# Shaping a nanobody against a bacterial UPF0235 protein

The starting design is a nanobody whose three binding loops, CDR1 to CDR3, all touch the target, the bacterial UPF0235 protein EDM80_04685. Every structure and binding outcome here is a computer prediction, not a measurement.

Target sequence: MSRLEIKPTRDGLSLRLRVLPKGSHDRVSGPYGGALKVSVRAAPERGKATEAVVKLLAEVLGVPRKDVEVVSGLTSQDKVVVIRGRHGSAADLERVLLAECGEPVGSPWSGTLRCRG

Starting binder: QVQLVESGGGLVQPGGSLRLSCVASGFTSNVNATNWFRQAPGKEREFVAGVRGFNGDTYYADSVKGRFTVSRDDAKNTVYLQMNSLKPEDTGVYYCKRYSNSLGRILWGQGTQVTVSS

Here is the predicted structure of the unmutated complex.
């Protein structure tokens, strides 16, 4: 059962985020109602949190920053991001993101999150 | 503790080969992207090669394509850089770079010196 709502788009893969600004660290925190919860140190105003999120995801996935675009929720904690290009499948994307949280990907039983945050 | 340790550098003649290792310890994931960078004296760090966590694809700077190969051993949490047909221009300190979710930041190893000289 997929823990993240990742959808194919014309340009790549779309992923919902729940962004927690002004945190202690920039990190992936785990699933949150189909979205990926991420924490960033940056303040929420003036696009700083958005820039931090883009940078974080690019580093985690190993894709160029230009391929990570926030397409919705630029001023909201609830964002939609598109990972542009042919970097992998939705399952690959979920696997990498959940592995950062210590979640076994594809496990039908993963009731305890191991991510920090 | 979370760390990256490079090894395998040394002095080699032009045309020679070296294999660098980047051993990661303390990371929660072994599928994260890992990249190699190098820095010559007086210059900025430059990208050399990497492996994506997303699908495991490898990718290379134009200056090293066909000569360098990245590989990954997930069981050992180690990424290798095989460097063949080395040139004096490849001289520099080689660093591996990897994001640490537990620390919430990018980590760099200490670097390993590669010197290509007659």

Numbering is sequential along each chain, without an antibody scheme. In CDR1, Ser29, Val31 and Asn32 meet the target's Ala99, Val96 and Glu100, respectively. In CDR2, Phe54 nestles among target residues including Leu61 and Leu93. In CDR3, Lys97 forms a salt bridge with target Glu59, while Tyr99 and Asn101 hydrogen-bond to the target's backbone.

Each trial makes mutations in the current lead, initially this design, and is compared with it. Residues belong to the binder unless marked as the target's.

## Trial 1

Problem: Would a variant with Thr28 to Val and Ser29 to Arg be worth ordering?

Solution: Probably not; predicted binding drops. Thr28 only grazes target Ala99 and Glu100, while Ser29 rests against target Ala99. The variant has no reliable placement. Arginine may be too bulky here, though the valine could also contribute.

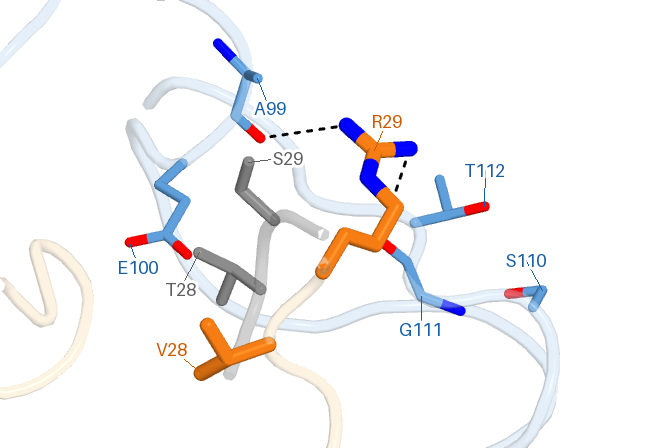
Thr28 to Val and Ser29 to Arg near target Ala99 and Glu100, with old side chains gray, new ones orange and target residues blue. Throughout, dashed lines are the polar contacts of just the one model drawn; the text counts only contacts that most of the models share.

## Trial 2

Problem: Are Gly53 to Phe, Tyr59 to Trp and Asn101 to Asp expected to enhance or reduce affinity?

Solution: They are expected to reduce it greatly. Gly53 and Tyr59 make only marginal contact, but Asn101 hydrogen-bonds to the backbones of target Val28 and Glu100. No dependable complex emerges. Aspartate cannot donate hydrogen bonds as asparagine does, and either larger ring might crowd the interface.

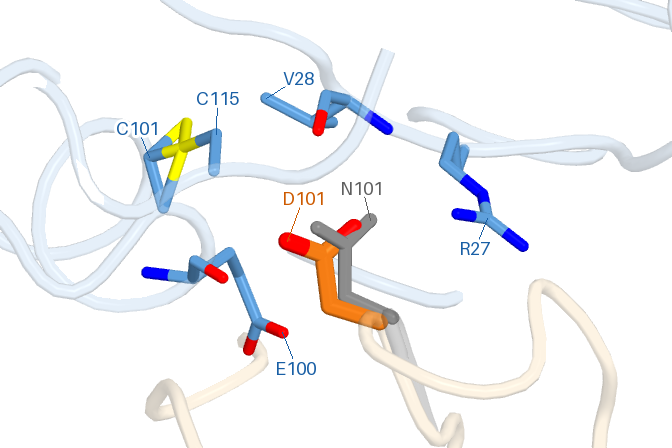
Asn101 to Asp, overlaid on the earlier pose, near target Arg27, Val28 and Glu100.

## Trial 3

Problem: How does predicted affinity change with Asn32 to Tyr and Asn55 to His?

Solution: Predicted affinity rises, and both mutations enter the current lead. Asn32 hydrogen-bonds to target Glu100; tyrosine gives up that bond but lies across target Val60, Val96 and Glu100. His55 trades a bond to the backbone of target His87 for one to target Asp92. Covering the greasy valines with a ring plausibly helps, although the mutations are not tested separately.

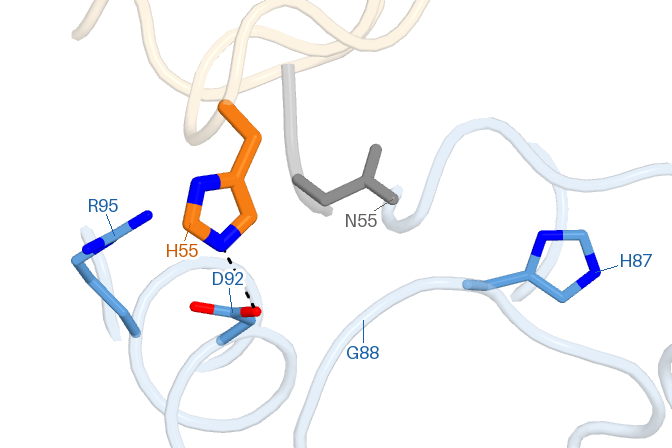
Asn55 to His near target His87, Asp92 and Arg95.

## Trial 4

Problem: Are Arg52 to Lys and Phe54 to Val likely to harm binding?

Solution: No, they are predicted to be roughly neutral, and the current lead stays. Lysine keeps arginine's hydrogen bond to target His87, though with less packing. Valine retains phenylalanine's contacts with target Arg95 and Val96 but loses target Asp92. A smaller nonpolar side chain apparently suffices in this setting.

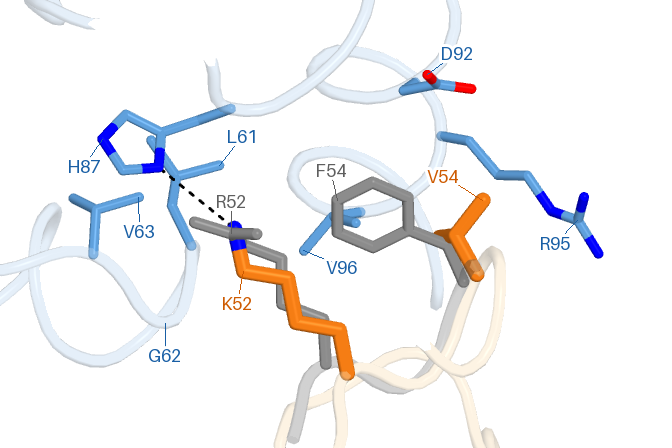
Arg52 to Lys and Phe54 to Val near target His87, Asp92, Arg95 and Val96.

## Trial 5

Problem: Are Asn101 to Leu and Gly104 to Leu tolerated without loss of affinity?

Solution: No, much of the predicted affinity is lost. Asn101 bonds to target Arg27 and Val28, and Gly104 pairs backbone to backbone with target Asp26. The variant finds no convincing fit. Leucine cannot replace asparagine's side-chain bond, and may restrict a loop shape that glycine permits.

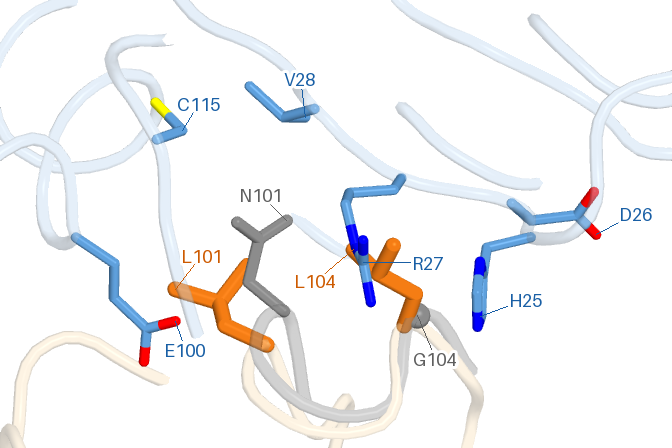
Asn101 to Leu and Gly104 to Leu, overlaid on the earlier pose, near target Asp26, Arg27 and Val28.

## Trial 6

Problem: What verdict do Tyr99 to Phe and Asn101 to Arg earn?

Solution: Strongly unfavourable; predicted binding falls far. Tyr99 covers target Leu56 and Val60, and both original side chains hydrogen-bond to the backbone of target Val28. The variant's position is uncertain. Phenylalanine lacks the bonding hydroxyl, and arginine is probably too long to substitute for asparagine.

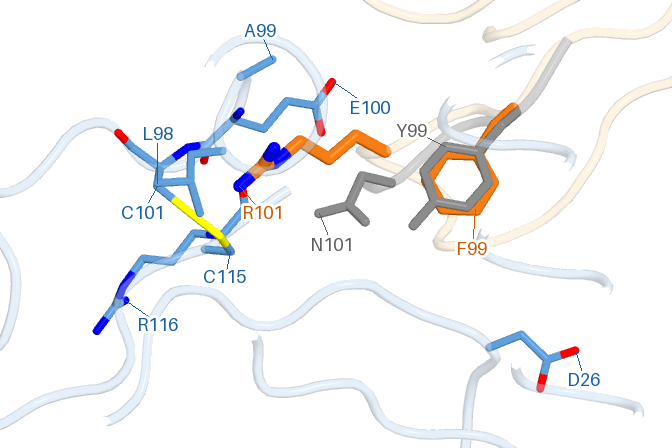
Tyr99 to Phe and Asn101 to Arg, overlaid on the earlier pose, near target Asp26 and Glu100.

## Trial 7

Problem: Would a variant with Phe54 to Arg and Tyr99 to Arg be worth ordering?

Solution: Probably not; predicted binding drops sharply. Phe54 touches target Asp92, Arg95 and Val96, while Tyr99 covers target Leu56 and Val60. With arginines, no trustworthy arrangement appears. Charged groups probably suit these partly greasy surfaces poorly, and target Arg95 could repel Arg54.

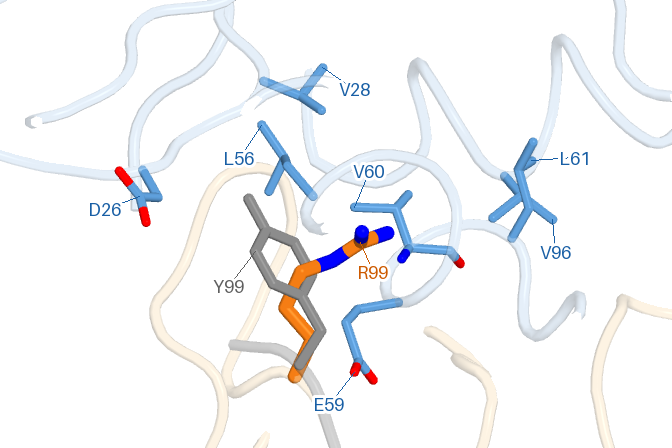
Tyr99 to Arg, overlaid on the earlier pose, near target Leu56, Glu59 and Val60.

## Trial 8

Problem: Are Tyr59 to Ser and Gly104 to Asp expected to enhance or reduce affinity?

Solution: A large reduction is expected. Tyr59 merely brushes target Gly62, whereas Gly104 makes a backbone bond with target Asp26. The variant does not dock reliably. Aspartate may repel that acidic neighbour or, like leucine earlier, constrain the loop; the serine's share is unknown.

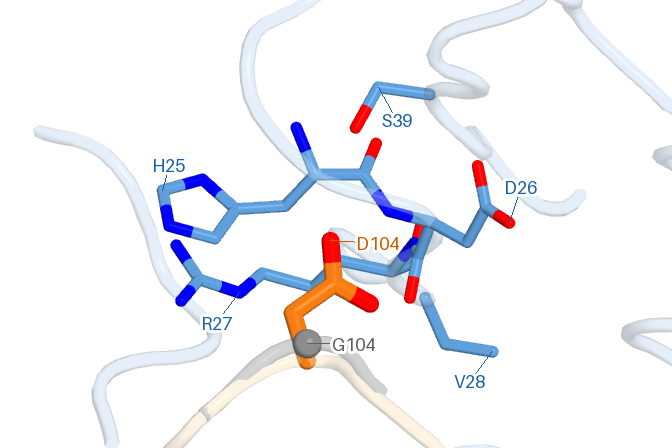
Gly104 to Asp, overlaid on the earlier pose, near target His25, Asp26 and Arg27.

## Trial 9

Problem: How does predicted affinity change with Tyr32 to Lys, Phe54 to Glu and Tyr99 to Ile?

Solution: Predicted affinity falls steeply. The original rings together cover target Leu56, Val60 and Val96, and without them no credible complex forms. The new charges may be costly beside this nonpolar surface, and isoleucine cannot make Tyr99's side-chain hydrogen bond.

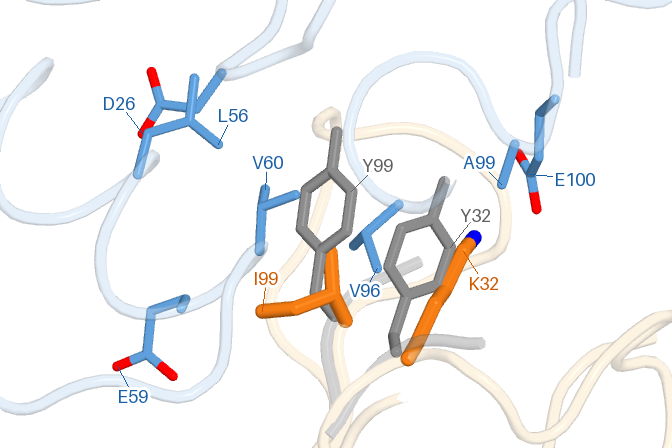
Tyr32 to Lys and Tyr99 to Ile, overlaid on the earlier pose, near target Leu56, Val60 and Val96.

## Trial 10

Problem: Are Phe54 to Trp and Arg105 to Asp likely to harm binding?

Solution: Yes, they are predicted to be very harmful. Phe54 sits against target Asp92, Arg95 and Val96, while Arg105 only skims target Asp26. The variant's placement is unresolved. Reversing the charge near target Asp26 could cause repulsion, but this pair cannot tell us how tryptophan fares alone.

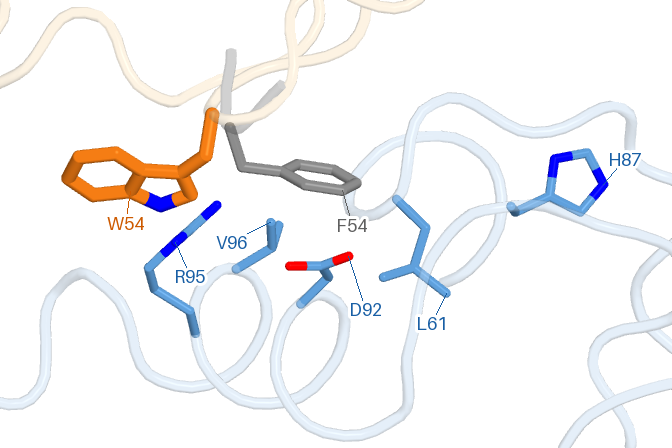
Phe54 to Trp, overlaid on the earlier pose, near target Asp92, Arg95 and Val96.

## Trial 11

Problem: Are Tyr32 to Asn and Arg52 to Phe tolerated without loss of affinity?

Solution: No, predicted affinity suffers a large loss. Asn32 regains its bond to target Glu100 but gives up tyrosine's contact with target Val60 and Val96. Phe52 leans on target Gly62 and Val63, abandoning arginine's bond to target His87. The new contacts apparently fail to repay those losses.

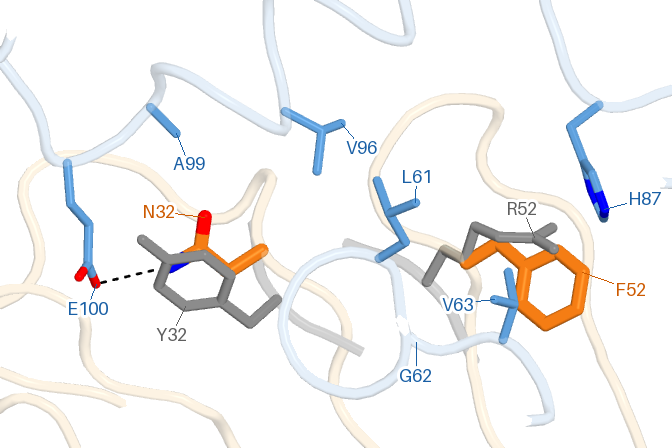
Tyr32 to Asn and Arg52 to Phe near target Gly62, His87, Val96 and Glu100.

## Trial 12

Problem: What verdict do Ala33 to Pro and Phe54 to Trp earn?

Solution: Favourable; predicted binding goes up, and both join the current lead. Proline settles against target Gly62, which alanine hardly reaches, and may stiffen CDR1. Tryptophan keeps contact with target Asp92 and Val96 but loses target Arg95. Elsewhere, Gly104's backbone gains a bond to target Arg41, while Arg52 loses its bond to target His87. Tryptophan's effect in trial 10 and here may therefore depend on its companion mutation.

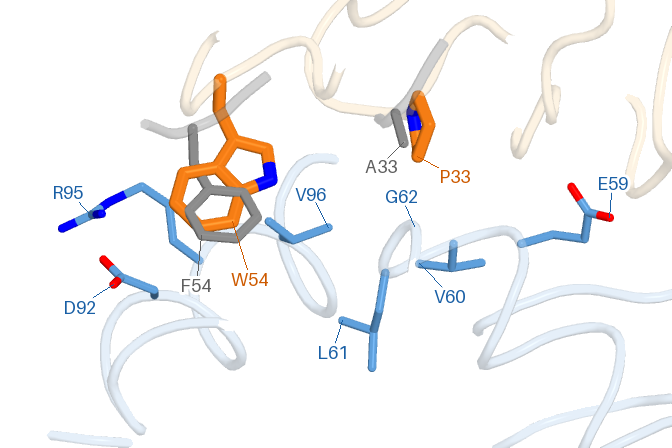
Ala33 to Pro and Phe54 to Trp near target Gly62, Asp92 and Val96.

## Trial 13

Problem: Would a variant with Ser29 to Asp and Tyr32 to Asn be worth ordering?

Solution: Probably not; predicted binding is far weaker. Ser29's backbone bonds to target Glu100, and Tyr32 spans target Val60, Val96 and Glu100. No clear binding mode survives. The change plausibly uncovers the valines while bringing like charges together.

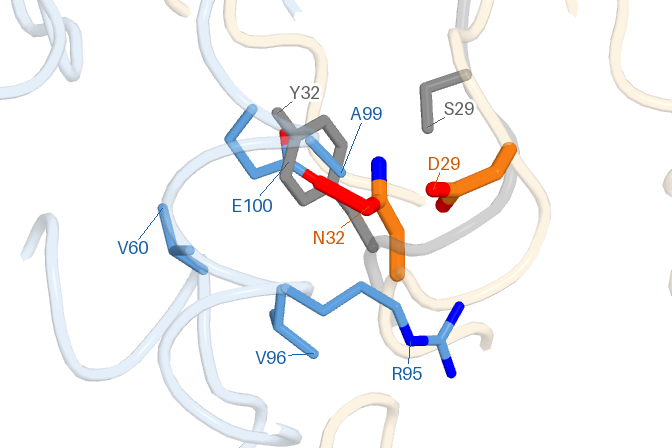
Ser29 to Asp and Tyr32 to Asn near target Val60, Val96 and Glu100.

## Trial 14

Problem: Are Tyr32 to Asn and Gly53 to Ala expected to enhance or reduce affinity?

Solution: They are expected to reduce it markedly. Ala53 reaches target Leu61 and Val96, where glycine has no lasting contact, but Asn32 keeps none of tyrosine's contacts. Hydrogen bonds from Thr28 and Ser29 to target Glu100, and from His55 to target Asp92, also vanish. Repeated losses with Asn32 suggest that the ring matters.

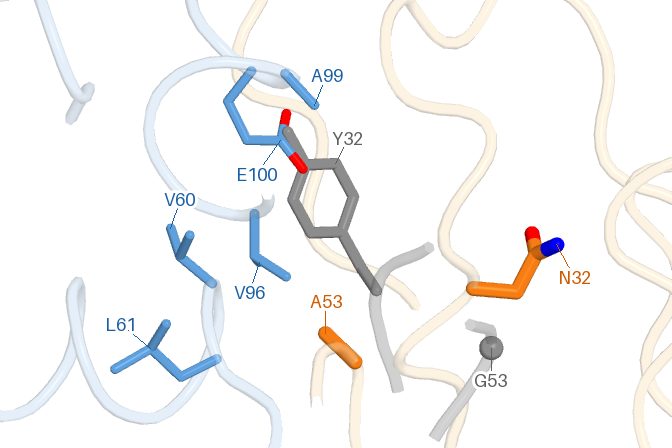
Tyr32 to Asn and Gly53 to Ala near target Val60, Leu61 and Val96.

## Trial 15

Problem: How does predicted affinity change with Thr34 to Val, His55 to Pro and Gly56 to Ser?

Solution: Predicted affinity rises, and all three pass into the current lead. Pro55 rests against target His87, replacing histidine's bond to target Asp92. Positions 34 and 56 make no consistent contact before or after. Nearby, Pro33 gains target Leu61 and Ser29 gains target Ala99, while some hydrogen bonds are lost. The contacts do not clearly explain the gain; loop shape may contribute.

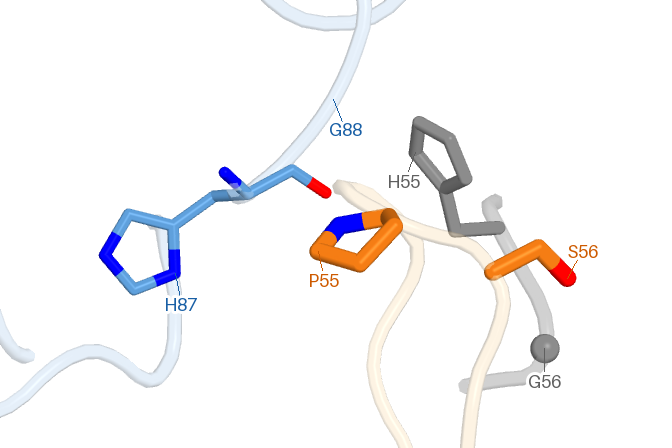
His55 to Pro and Gly56 to Ser, with the old binder overlaid on the new pose, near target His87 and Gly88.

## Trial 16

Problem: Are Thr28 to Pro, Tyr99 to Asp and Ile106 to Val likely to harm binding?

Solution: Yes, severe harm is predicted. Thr28 is peripheral, but Tyr99 now bonds to the backbone of target Asp26 and covers target Leu56, Glu59 and Val60. Ile106 also touches target Glu59. The variant cannot be placed with confidence. Trading a ring for an acid among acidic and greasy neighbours is a plausible cause.

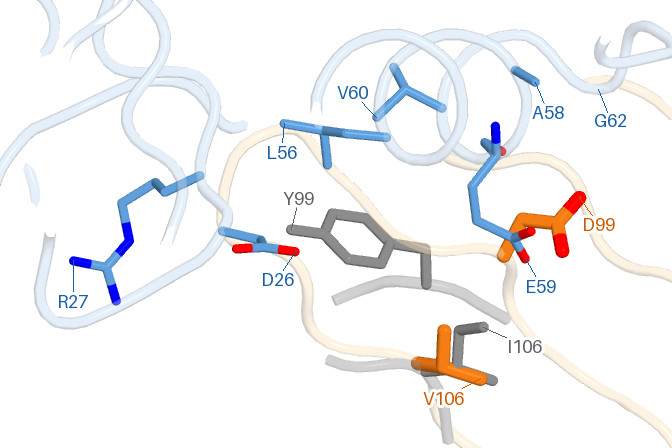
Tyr99 to Asp and Ile106 to Val, overlaid on the earlier pose, near target Asp26, Leu56 and Glu59.

## Trial 17

Problem: Are Tyr32 to Phe and Asn101 to Tyr tolerated without loss of affinity?

Solution: No, predicted affinity drops heavily. Tyr32 covers target Val60 and Val96, while Asn101 links the backbones of target Val28 and Glu100. The resulting complex is uncertain. Phenylalanine preserves the ring, so suspicion falls more on losing asparagine's compact amide, though neither mutation is isolated.

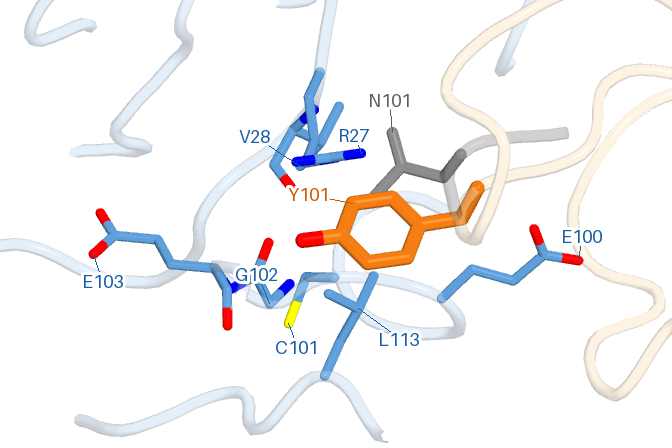
Asn101 to Tyr, overlaid on the earlier pose, near target Arg27, Val28 and Glu100.

## Trial 18

Problem: What verdict do Ser100 to Gly and Ile106 to Val earn?

Solution: Strongly unfavourable; predicted binding goes far down. Ser100 scarcely meets target Glu100, and Ile106 lies against target Glu59. The variant has no dependable docking position. These modest contacts hardly explain the loss, though glycine could loosen CDR3.

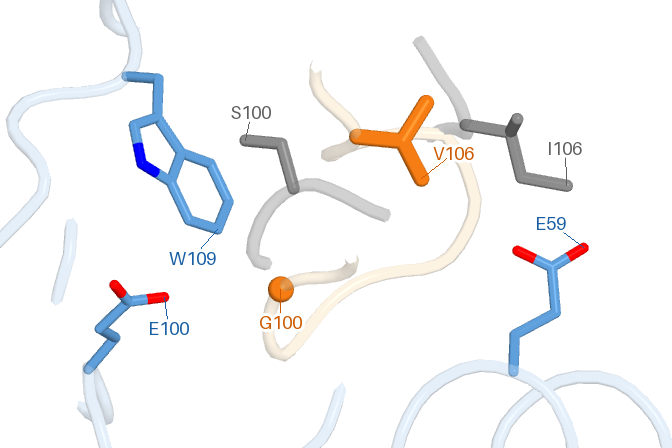
Ser100 to Gly and Ile106 to Val near target Glu59 and Glu100.

## What this target wants

The best design comes from trial 15. It carries the new residues Tyr32, Pro33, Val34, Trp54, Pro55 and Ser56, has a confidently modelled interface, and is predicted to bind far better than the start.

Final binder: QVQLVESGGGLVQPGGSLRLSCVASGFTSNVYPVNWFRQAPGKEREFVAGVRGWPSDTYYADSVKGRFTVSRDDAKNTVYLQMNSLKPEDTGVYYCKRYSNSLGRILWGQGTQVTVSS

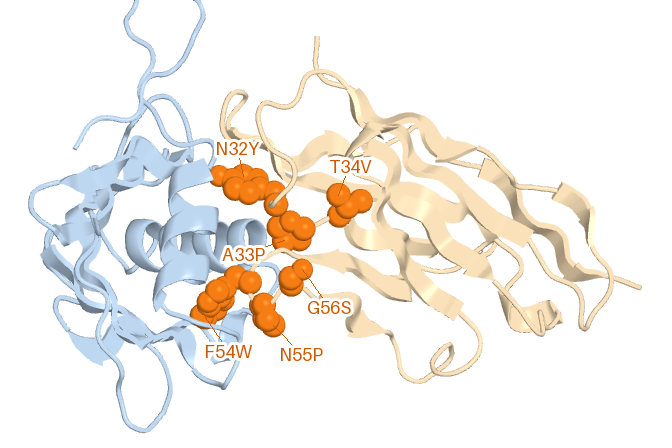
The final complex, with the target pale blue, the binder pale orange and side chains that differ from the start as orange spheres.

The predictions favour rings over the target's nonpolar surface. Tyr32 covers target Val60 and Val96, with Pro33 alongside. In the final model, Trp54 sits among target Leu13, Leu61, Val63, Ile83, Leu93 and Val96 and bonds to the backbones of target Gly88 and Ser89. Pro55 meets target His87 beside it.

In CDR3, they favour Tyr99, which combines a packing ring with a bonding hydroxyl, and Asn101, whose small amide bonds to the target's backbone. Lys97 and Arg98, never varied, form salt bridges with target Glu59 and Glu100.

They disfavour variants that replace Tyr32, Tyr99, Asn101 or Gly104, put a charge at position 54, or add acids near the target's acidic residues. Because mutations always come in groups, these individual preferences remain inferences.